The target is a toxin of the RelE/ParE family, from a type II toxin-antitoxin system.

Target sequence: MTFAAKKSKIFNTAKKKRGKLSNKEILLLPVAIYINFCYICTMKEERKILFYKDYFISFYRSLDGGAQKKLDYVLGMLKIQERISEKFVKFIRDGIYEIRASYDGNIYRAFFIFDEGNIVMLFNGFQKKTQKTPESEINKALELKKEYYAGKK

The site combines a helical surface, running from I57 to K79 with a short loop at L63 and D64, and a neighbouring strand from K48 to F51. It offers hydrophobic side chains such as I49, F51, I57, Y60 and L75, several basic residues, and the acidic D64 and D72. The binder is an antibody Fv, numbered sequentially along each chain.

Starting design: VH: QVQLVQSGGGVVQPRRSLRLSCAASGFTFSNNKMHWVRQAPGKGLEWVAVITPNNSKKYYADSVKGRFTVSRDNSKNTLYLQMNSLRAEDTSVYYCARFNLGLKFIDEELDDDDTWGQGTLVTVSS VL: QPVLTQPPSASGSPGQRVTISCSGSSSDIEGNGVNWYQQLPGTAPKLLIYSNNLRPSGVPDRFSGSKSGTSASLAISGLQSEDEAVYYCAAYDSSIGNSRVFGGGTKLTVL

Folding the sequences together gives this model.
Amino acid sequence: MTFAAKKSKIFNTAKKKRGKLSNKEILLLPVAIYINFCYICTMKEERKILFYKDYFISFYRSLDGGAQKKLDYVLGMLKIQERISEKFVKFIRDGIYEIRASYDGNIYRAFFIFDEGNIVMLFNGFQKKTQKTPESEINKALELKKEYYAGKK
Amino acid sequence: QVQLVQSGGGVVQPRRSLRLSCAASGFTFSNNKMHWVRQAPGKGLEWVAVITPNNSKKYYADSVKGRFTVSRDNSKNTLYLQMNSLRAEDTSVYYCARFNLGLKFIDEELDDDDTWGQGTLVTVSS
Amino acid sequence: QPVLTQPPSASGSPGQRVTISCSGSSSDIEGNGVNWYQQLPGTAPKLLIYSNNLRPSGVPDRFSGSKSGTSASLAISGLQSEDEAVYYCAAYDSSIGNSRVFGGGTKLTVL
């Protein structure tokens, strides 16, 4: 039994007993309760998967079910995992990231950003017809990003 | 606001033909797969056909292959079912439908619901 | 013939909890999302549950869904007289354009 495995067990237990303690109440508690507070403080929150208007939704609706399952897999990774292999998610430029999926010999891509509040904001998607991502699709994602942030203010 | 309004249907003799129509409003028809589902009197639901947004793919249940043709006119937001060589067992209420998206990992409140037409009765009788 | 098997009937008294089962193959249920539909007499089916356990807007939380292995279940708590309907499970068939494979239906009677 390693120290890492022992820490993992403690974190999982604290996840079930998540409580609401004030900073003053925590300072007055005994050492055993302090350990529980520190354990709760290290819990991770999942990302929120959101869609800007219906750009991704319209793309997703048009796909075969097998392609949809491949995209669902990557969306699930984005929701839960802190780090994701470049096989599934790649940085493009200017804060734009690319979801990468393949099904039945076809290549699918969708652009998104990370935003404050653990948000993944999905923009346009497309089927890749050539080896290079079309510059027009990247420019569309950049325009959607600009629209998104302008509408927040 | 989102709706599918069906027309056509009625009583026809065996081996005759009939065309059903389904007019869509309140959503972008051209980006959606569209389906036909039927229900024989007193029986369960049976999926019949689907057409993809670009008219590129059409799929049919084995029970209707070679006899039924699904089509769409995106300029009129209308879905069609051409039913040829009708048989008594084709007697059913026919529904057009747009099925829900089905995303599992969505965190915003998306109205991810089906849209069904009101149903059209087709009776195949001598 | 439906690939998904449901009991043909179920019943419960007002206020009780009722469950309706749906079983199939691993390719129909285990690998796919399961939807549940309510059909009132003379009306089109209404989606109650999608992707195993999610509710469309406007569906009350007393309707819930679950899936385990090759079996899915719809639960209705706080049973009401207006819940008397036929309930269908359905699964995706991704090989034919996201068609639905429907179960045979379960007629729920509220006693």

Nothing here was measured: the structures and the effects on binding all come from structure prediction.

In the starting design, heavy-chain CDR-H3 covers much of the site. Its L101 lies against target I57, Y60 and R61, its L103 against Y60, and its F105 against D72, L75, G76 and K79, while the next three residues follow the target strand. Heavy-chain K33 hydrogen-bonds to the target backbone at R61 and L63, and the light chain meets target G65, Q68 and K69. Each mutant is made from the running best and compared with it.

Light-chain G97→P is predicted to improve binding. Neither glycine nor proline at this CDR-L3 position makes steady contact with the target, but the adjacent light-chain N98 gains a hydrogen bond to target D64. Proline restricts the backbone far more than glycine does, so it may hold the loop in a shape that presents N98 well. This mutant becomes the running best.

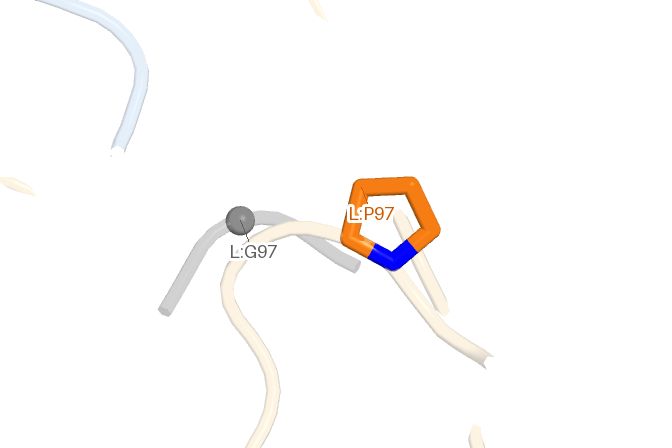
Light-chain G97→P, with the old binder laid onto the new pose and no target residue near enough to draw; close-ups show old side chains in gray, new ones in orange and target residues in blue. Dashes in these pictures mark polar contacts in a single prediction; some don't hold up in repeat predictions, and the text doesn't count them.

Heavy-chain K33→I/Y59→W comes out far behind in the prediction, and the binder can no longer be placed reliably on the target. Heavy-chain K33, in CDR-H1, had donated a hydrogen bond to the backbone of target L63, while Y59, in CDR-H2, only grazed target D64. An isoleucine side chain cannot make that bond, and tryptophan adds bulk beside the target loop. Either could be responsible, and neither edit is kept.

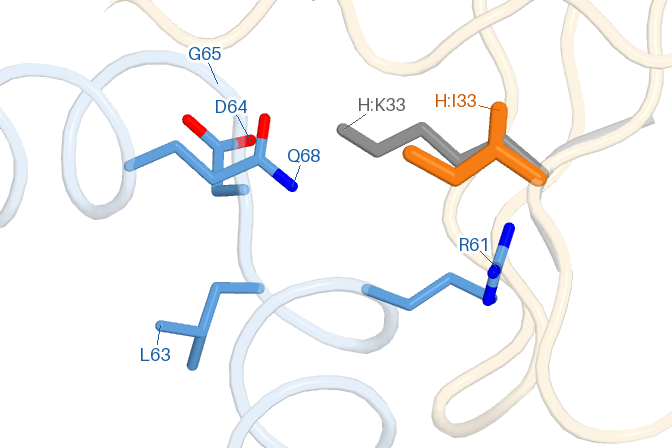
Heavy-chain K33→I, laid onto the earlier design's pose, with target R61, L63, D64, G65 and Q68.

With heavy-chain L101→N/L103→Q, predicted affinity falls sharply, and the position of the binder is again uncertain. These CDR-H3 leucines had covered target I57, Y60 and R61, with both resting on Y60. Polar amides are costly to bury without hydrogen-bond partners, which suggests that this patch needs nonpolar cover. The leucines stay.

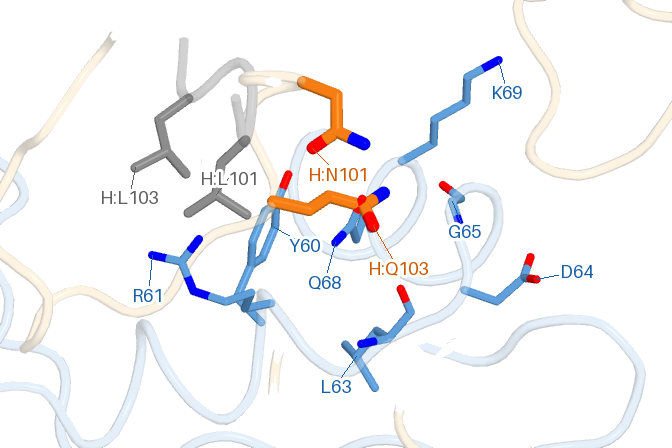
Heavy-chain L101→N/L103→Q, laid onto the earlier design's pose, with target residues including Y60, R61 and Q68.

Light-chain Y92→R/S94→D is expected to help. In the running best, neither CDR-L3 residue had a steady contact with the target. The arginine now lies against target G65 and hydrogen-bonds to its backbone and to Q68, while the aspartate forms a salt bridge with target K69. Light-chain N32 gives up its hydrogen bond to K69, and heavy-chain N31 gains one to the backbone of target S58. A long donor side chain and a complementary charge appear to suit this polar end of the helix. Both edits are carried forward.

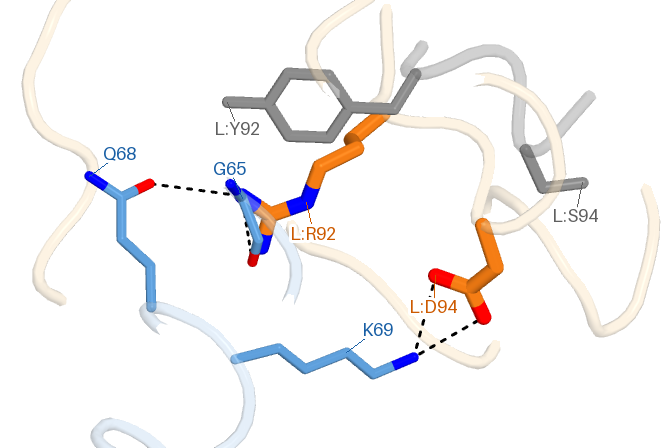
Light-chain Y92→R/S94→D with target G65, Q68 and K69.

The reversion light-chain D94→S is predicted to be harmful. Serine has no steady target contact, so the salt bridge with target K69 disappears, as does the bond from heavy-chain N31 to the target S58 backbone. Because light-chain R92 is still present, this mutant isolates a contribution from the aspartate, most plausibly its charge pairing with K69. The aspartate is retained.

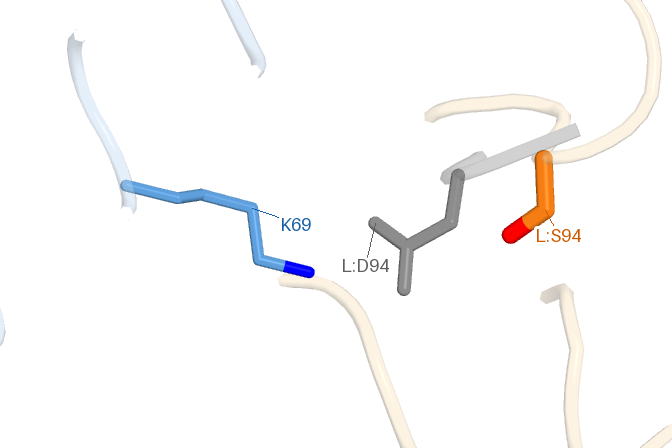
Light-chain D94→S with target K69.

Predicted affinity falls with heavy-chain D107→E/light-chain R92→S. The longer glutamate keeps the salt bridge with target K79 and the contact with K48, and also touches L50, but the hydrogen bonds to the target I49 backbone are gone. Heavy-chain E108 also lets go of target F51. On the light chain, serine makes none of the arginine's contacts with target G65 and Q68. Heavy-chain L103 now reaches F51 and light-chain N32 regains K69, apparently without making up the difference. With losses in two regions, the cost cannot be assigned to one edit, and both are dropped.

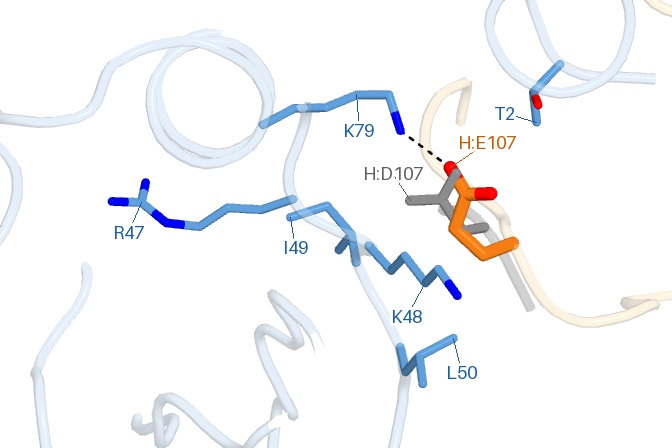
Heavy-chain D107→E with target residues including K48, I49, L50 and K79.

Heavy-chain I106→T/light-chain R92→I is expected to hurt. Heavy-chain I106 had nestled against target I49 and F51, whereas the smaller, more polar threonine touches only F51. Isoleucine at light-chain 92 makes no steady target contact, and heavy-chain N31 loses its bond to target S58. Heavy-chain L103 and light-chain N32 gain the same contacts as in the previous mutant. Two replacements of R92 have now accompanied a decline, which points to a role for the arginine, although neither was made alone. The running best stands.

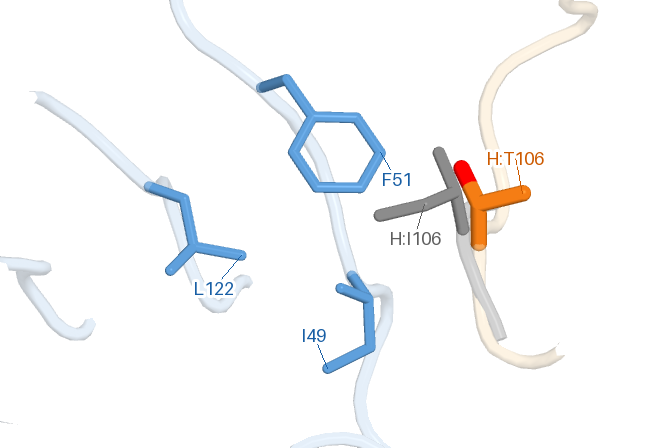
Heavy-chain I106→T with target I49, F51 and L122.

Heavy-chain I106→L/D107→A is predicted to be harmless, leaving binding about where it was. Leucine keeps target F51 but not I49. Alanine loses everything the aspartate had, including the hydrogen bonds to the target I49 backbone and the salt bridge with K79, and heavy-chain E108 leaves F51. Meanwhile heavy-chain K57 pairs with target D64 and heavy-chain L103 touches F51. Either these gains compensate, or the polar contacts along the strand are worth less than they appear, perhaps because water competes for them. Offering no advantage, the edits are not adopted.

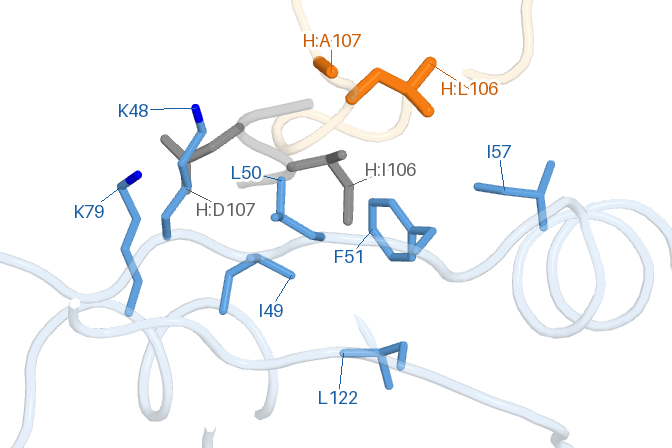
Heavy-chain I106→L/D107→A with target residues including K48, I49, F51 and K79.

Heavy-chain N32→T/L101→I is predicted to impair binding severely. Yet threonine still rests on target R61, as the CDR-H1 asparagine did, and isoleucine touches I57, Y60 and R61, as the leucine did. The only loss is the bond from heavy-chain N31 to target S58, which milder declines also shared, so the contacts do not explain the size of the effect. Both new side chains branch at the β-carbon and might fit their loops poorly. Neither is kept.

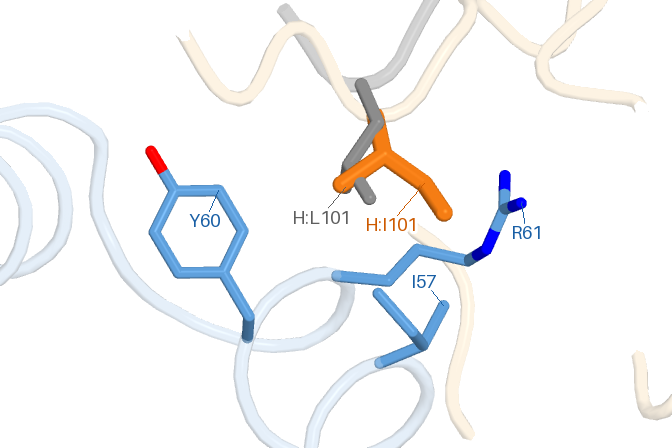
Heavy-chain L101→I with target I57, Y60 and R61.

Predicted affinity drops steeply for heavy-chain K33→S/L103→V. Serine only brushes target R61 and lacks the lysine's hydrogen bond to the L63 backbone. Valine still meets target Y60, though with a shorter side chain. Heavy-chain Y59 gains a hydrogen bond to target D64, while heavy-chain N31 loses its bond to S58. Reach may matter at either edited position, and the running best is unchanged.

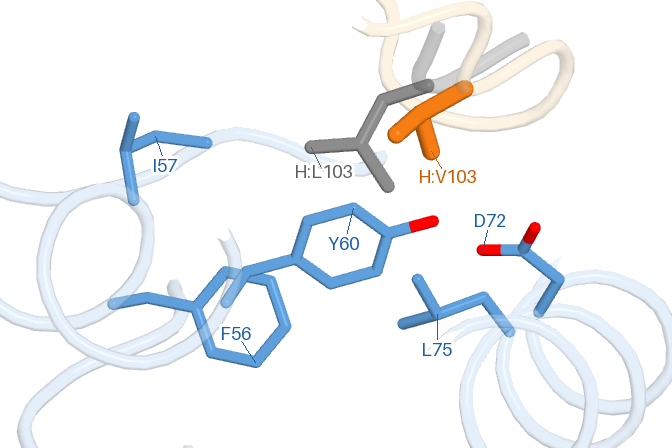
Heavy-chain L103→V with target F56, I57, Y60, D72 and L75.

Heavy-chain K33→S/L103→P also comes out far behind in the prediction, this time without a dependable model of the complex. The residues replaced are again those that engaged the target L63 backbone and Y60. Only position 103 differs from the previous mutant, so proline may disturb CDR-H3 more than valine does. The shared serine could still account for much of both declines. These edits are discarded.

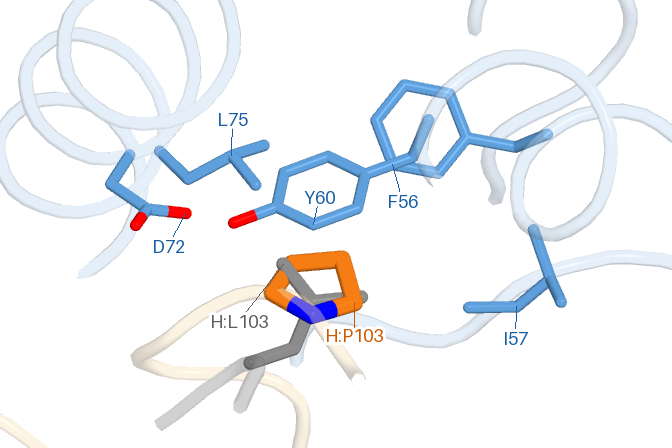
Heavy-chain L103→P with target F56, I57, Y60, D72 and L75.

Heavy-chain E108→Y/L110→I is predicted to impair binding. Both new CDR-H3 residues touch target F51, as their predecessors did, but tyrosine does not reproduce the hydrogen bond from E108 to the F51 backbone. Further away, heavy-chain L101 loses contact with target I57 and Y60. Changes beside the strand may therefore shift the loop and loosen its hold on the helix. The edits are set aside.

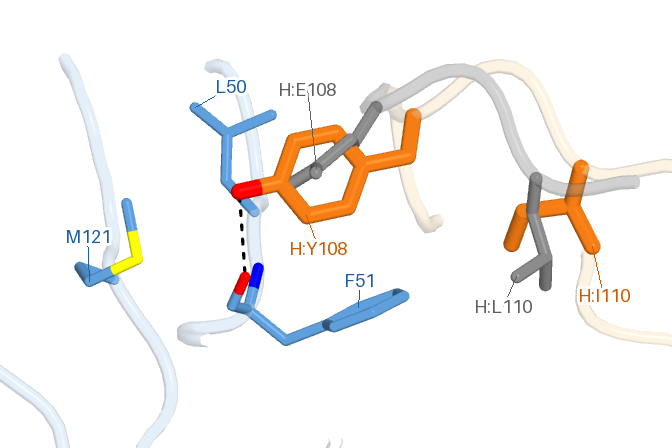
Heavy-chain E108→Y/L110→I with target L50, F51 and M121.

Heavy-chain L103→F/light-chain N98→K is expected to hurt greatly, and the way this mutant sits on the target is unresolved. The leucine had leaned on target Y60, and the asparagine had hydrogen-bonded to target D64 and the G65 backbone. Phenylalanine may be too bulky for the first spot. Lysine could in principle pair with D64, but may be too long to replace the compact amide. The two effects cannot be separated, and neither edit is carried forward.

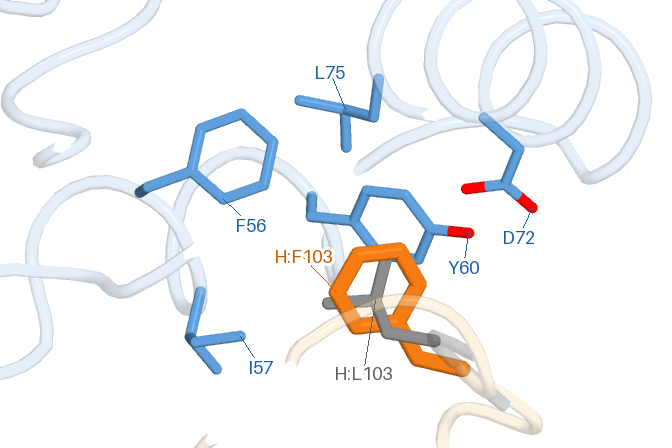
Heavy-chain L103→F with target F56, I57, Y60, D72 and L75.

Predicted affinity rises with heavy-chain K104→P/D113→V. Neither original CDR-H3 residue had a steady target contact, and the valine has none either, but the proline settles against target D72. Heavy-chain F105 trades D72 for target I49, heavy-chain N31 adds a hydrogen bond to S58, and light-chain R92 gains one to Y60. In exchange, heavy-chain I106 leaves target F51, and heavy-chain D107 loses its main-chain pairing with I49. Proline may stiffen the loop in a favorable shape, though an indirect effect of the valine cannot be excluded. Both edits join the running best.

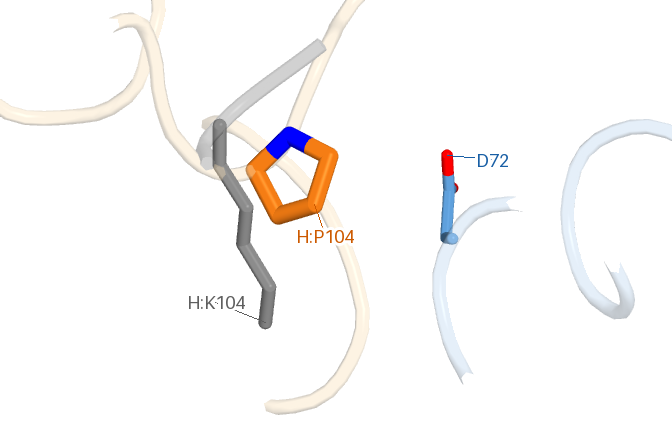
Heavy-chain K104→P with target D72.

This mutant is the best design overall. It carries light-chain Y92→R/S94→D/G97→P and heavy-chain K104→P/D113→V, and comes out far ahead of the starting design in the prediction, with a confidently modelled interface.

Final design: VH: QVQLVQSGGGVVQPRRSLRLSCAASGFTFSNNKMHWVRQAPGKGLEWVAVITPNNSKKYYADSVKGRFTVSRDNSKNTLYLQMNSLRAEDTSVYYCARFNLGLPFIDEELDDVDTWGQGTLVTVSS VL: QPVLTQPPSASGSPGQRVTISCSGSSSDIEGNGVNWYQQLPGTAPKLLIYSNNLRPSGVPDRFSGSKSGTSASLAISGLQSEDEAVYYCAARDDSIPNSRVFGGGTKLTVL

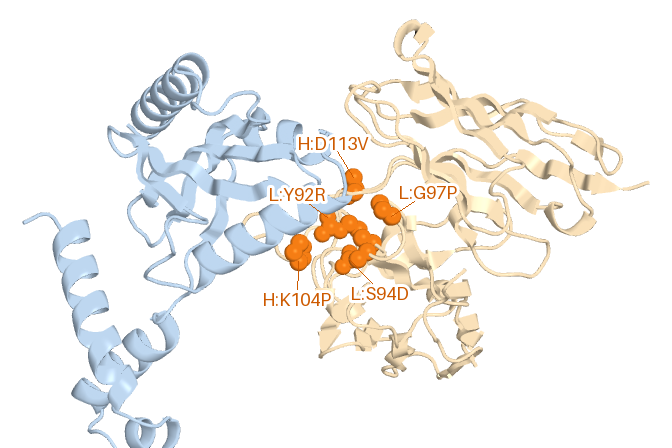
The whole final complex, with the target in pale blue, the binder in pale orange and side chains that differ from the start as orange spheres.

The predictions favor a binder that covers the target's hydrophobic patch closely and surrounds it with matched polar groups. Leucines at heavy-chain 101 and 103 cover target I57 and Y60, and heavy-chain F105, never varied, lies over I49 and L75. Heavy-chain 33 appears to need a long donor such as lysine to reach the target L63 backbone. On the light chain, the predictions favor aspartate at 94 opposite target K69, asparagine at 98 beside D64 and G65, and arginine at 92, which in the final model bonds to Y60 and pairs with D72. Prolines at light-chain 97 and heavy-chain 104 accompany predicted gains, while heavy-chain 106 and 107 tolerate some change.

The edits to avoid are those that shorten heavy-chain K33, alter the shape or polarity of the two leucines, or remove light-chain R92, D94 or N98. Of these, only the loss of D94 was tested alone, so the other preferences are inferred from paired edits.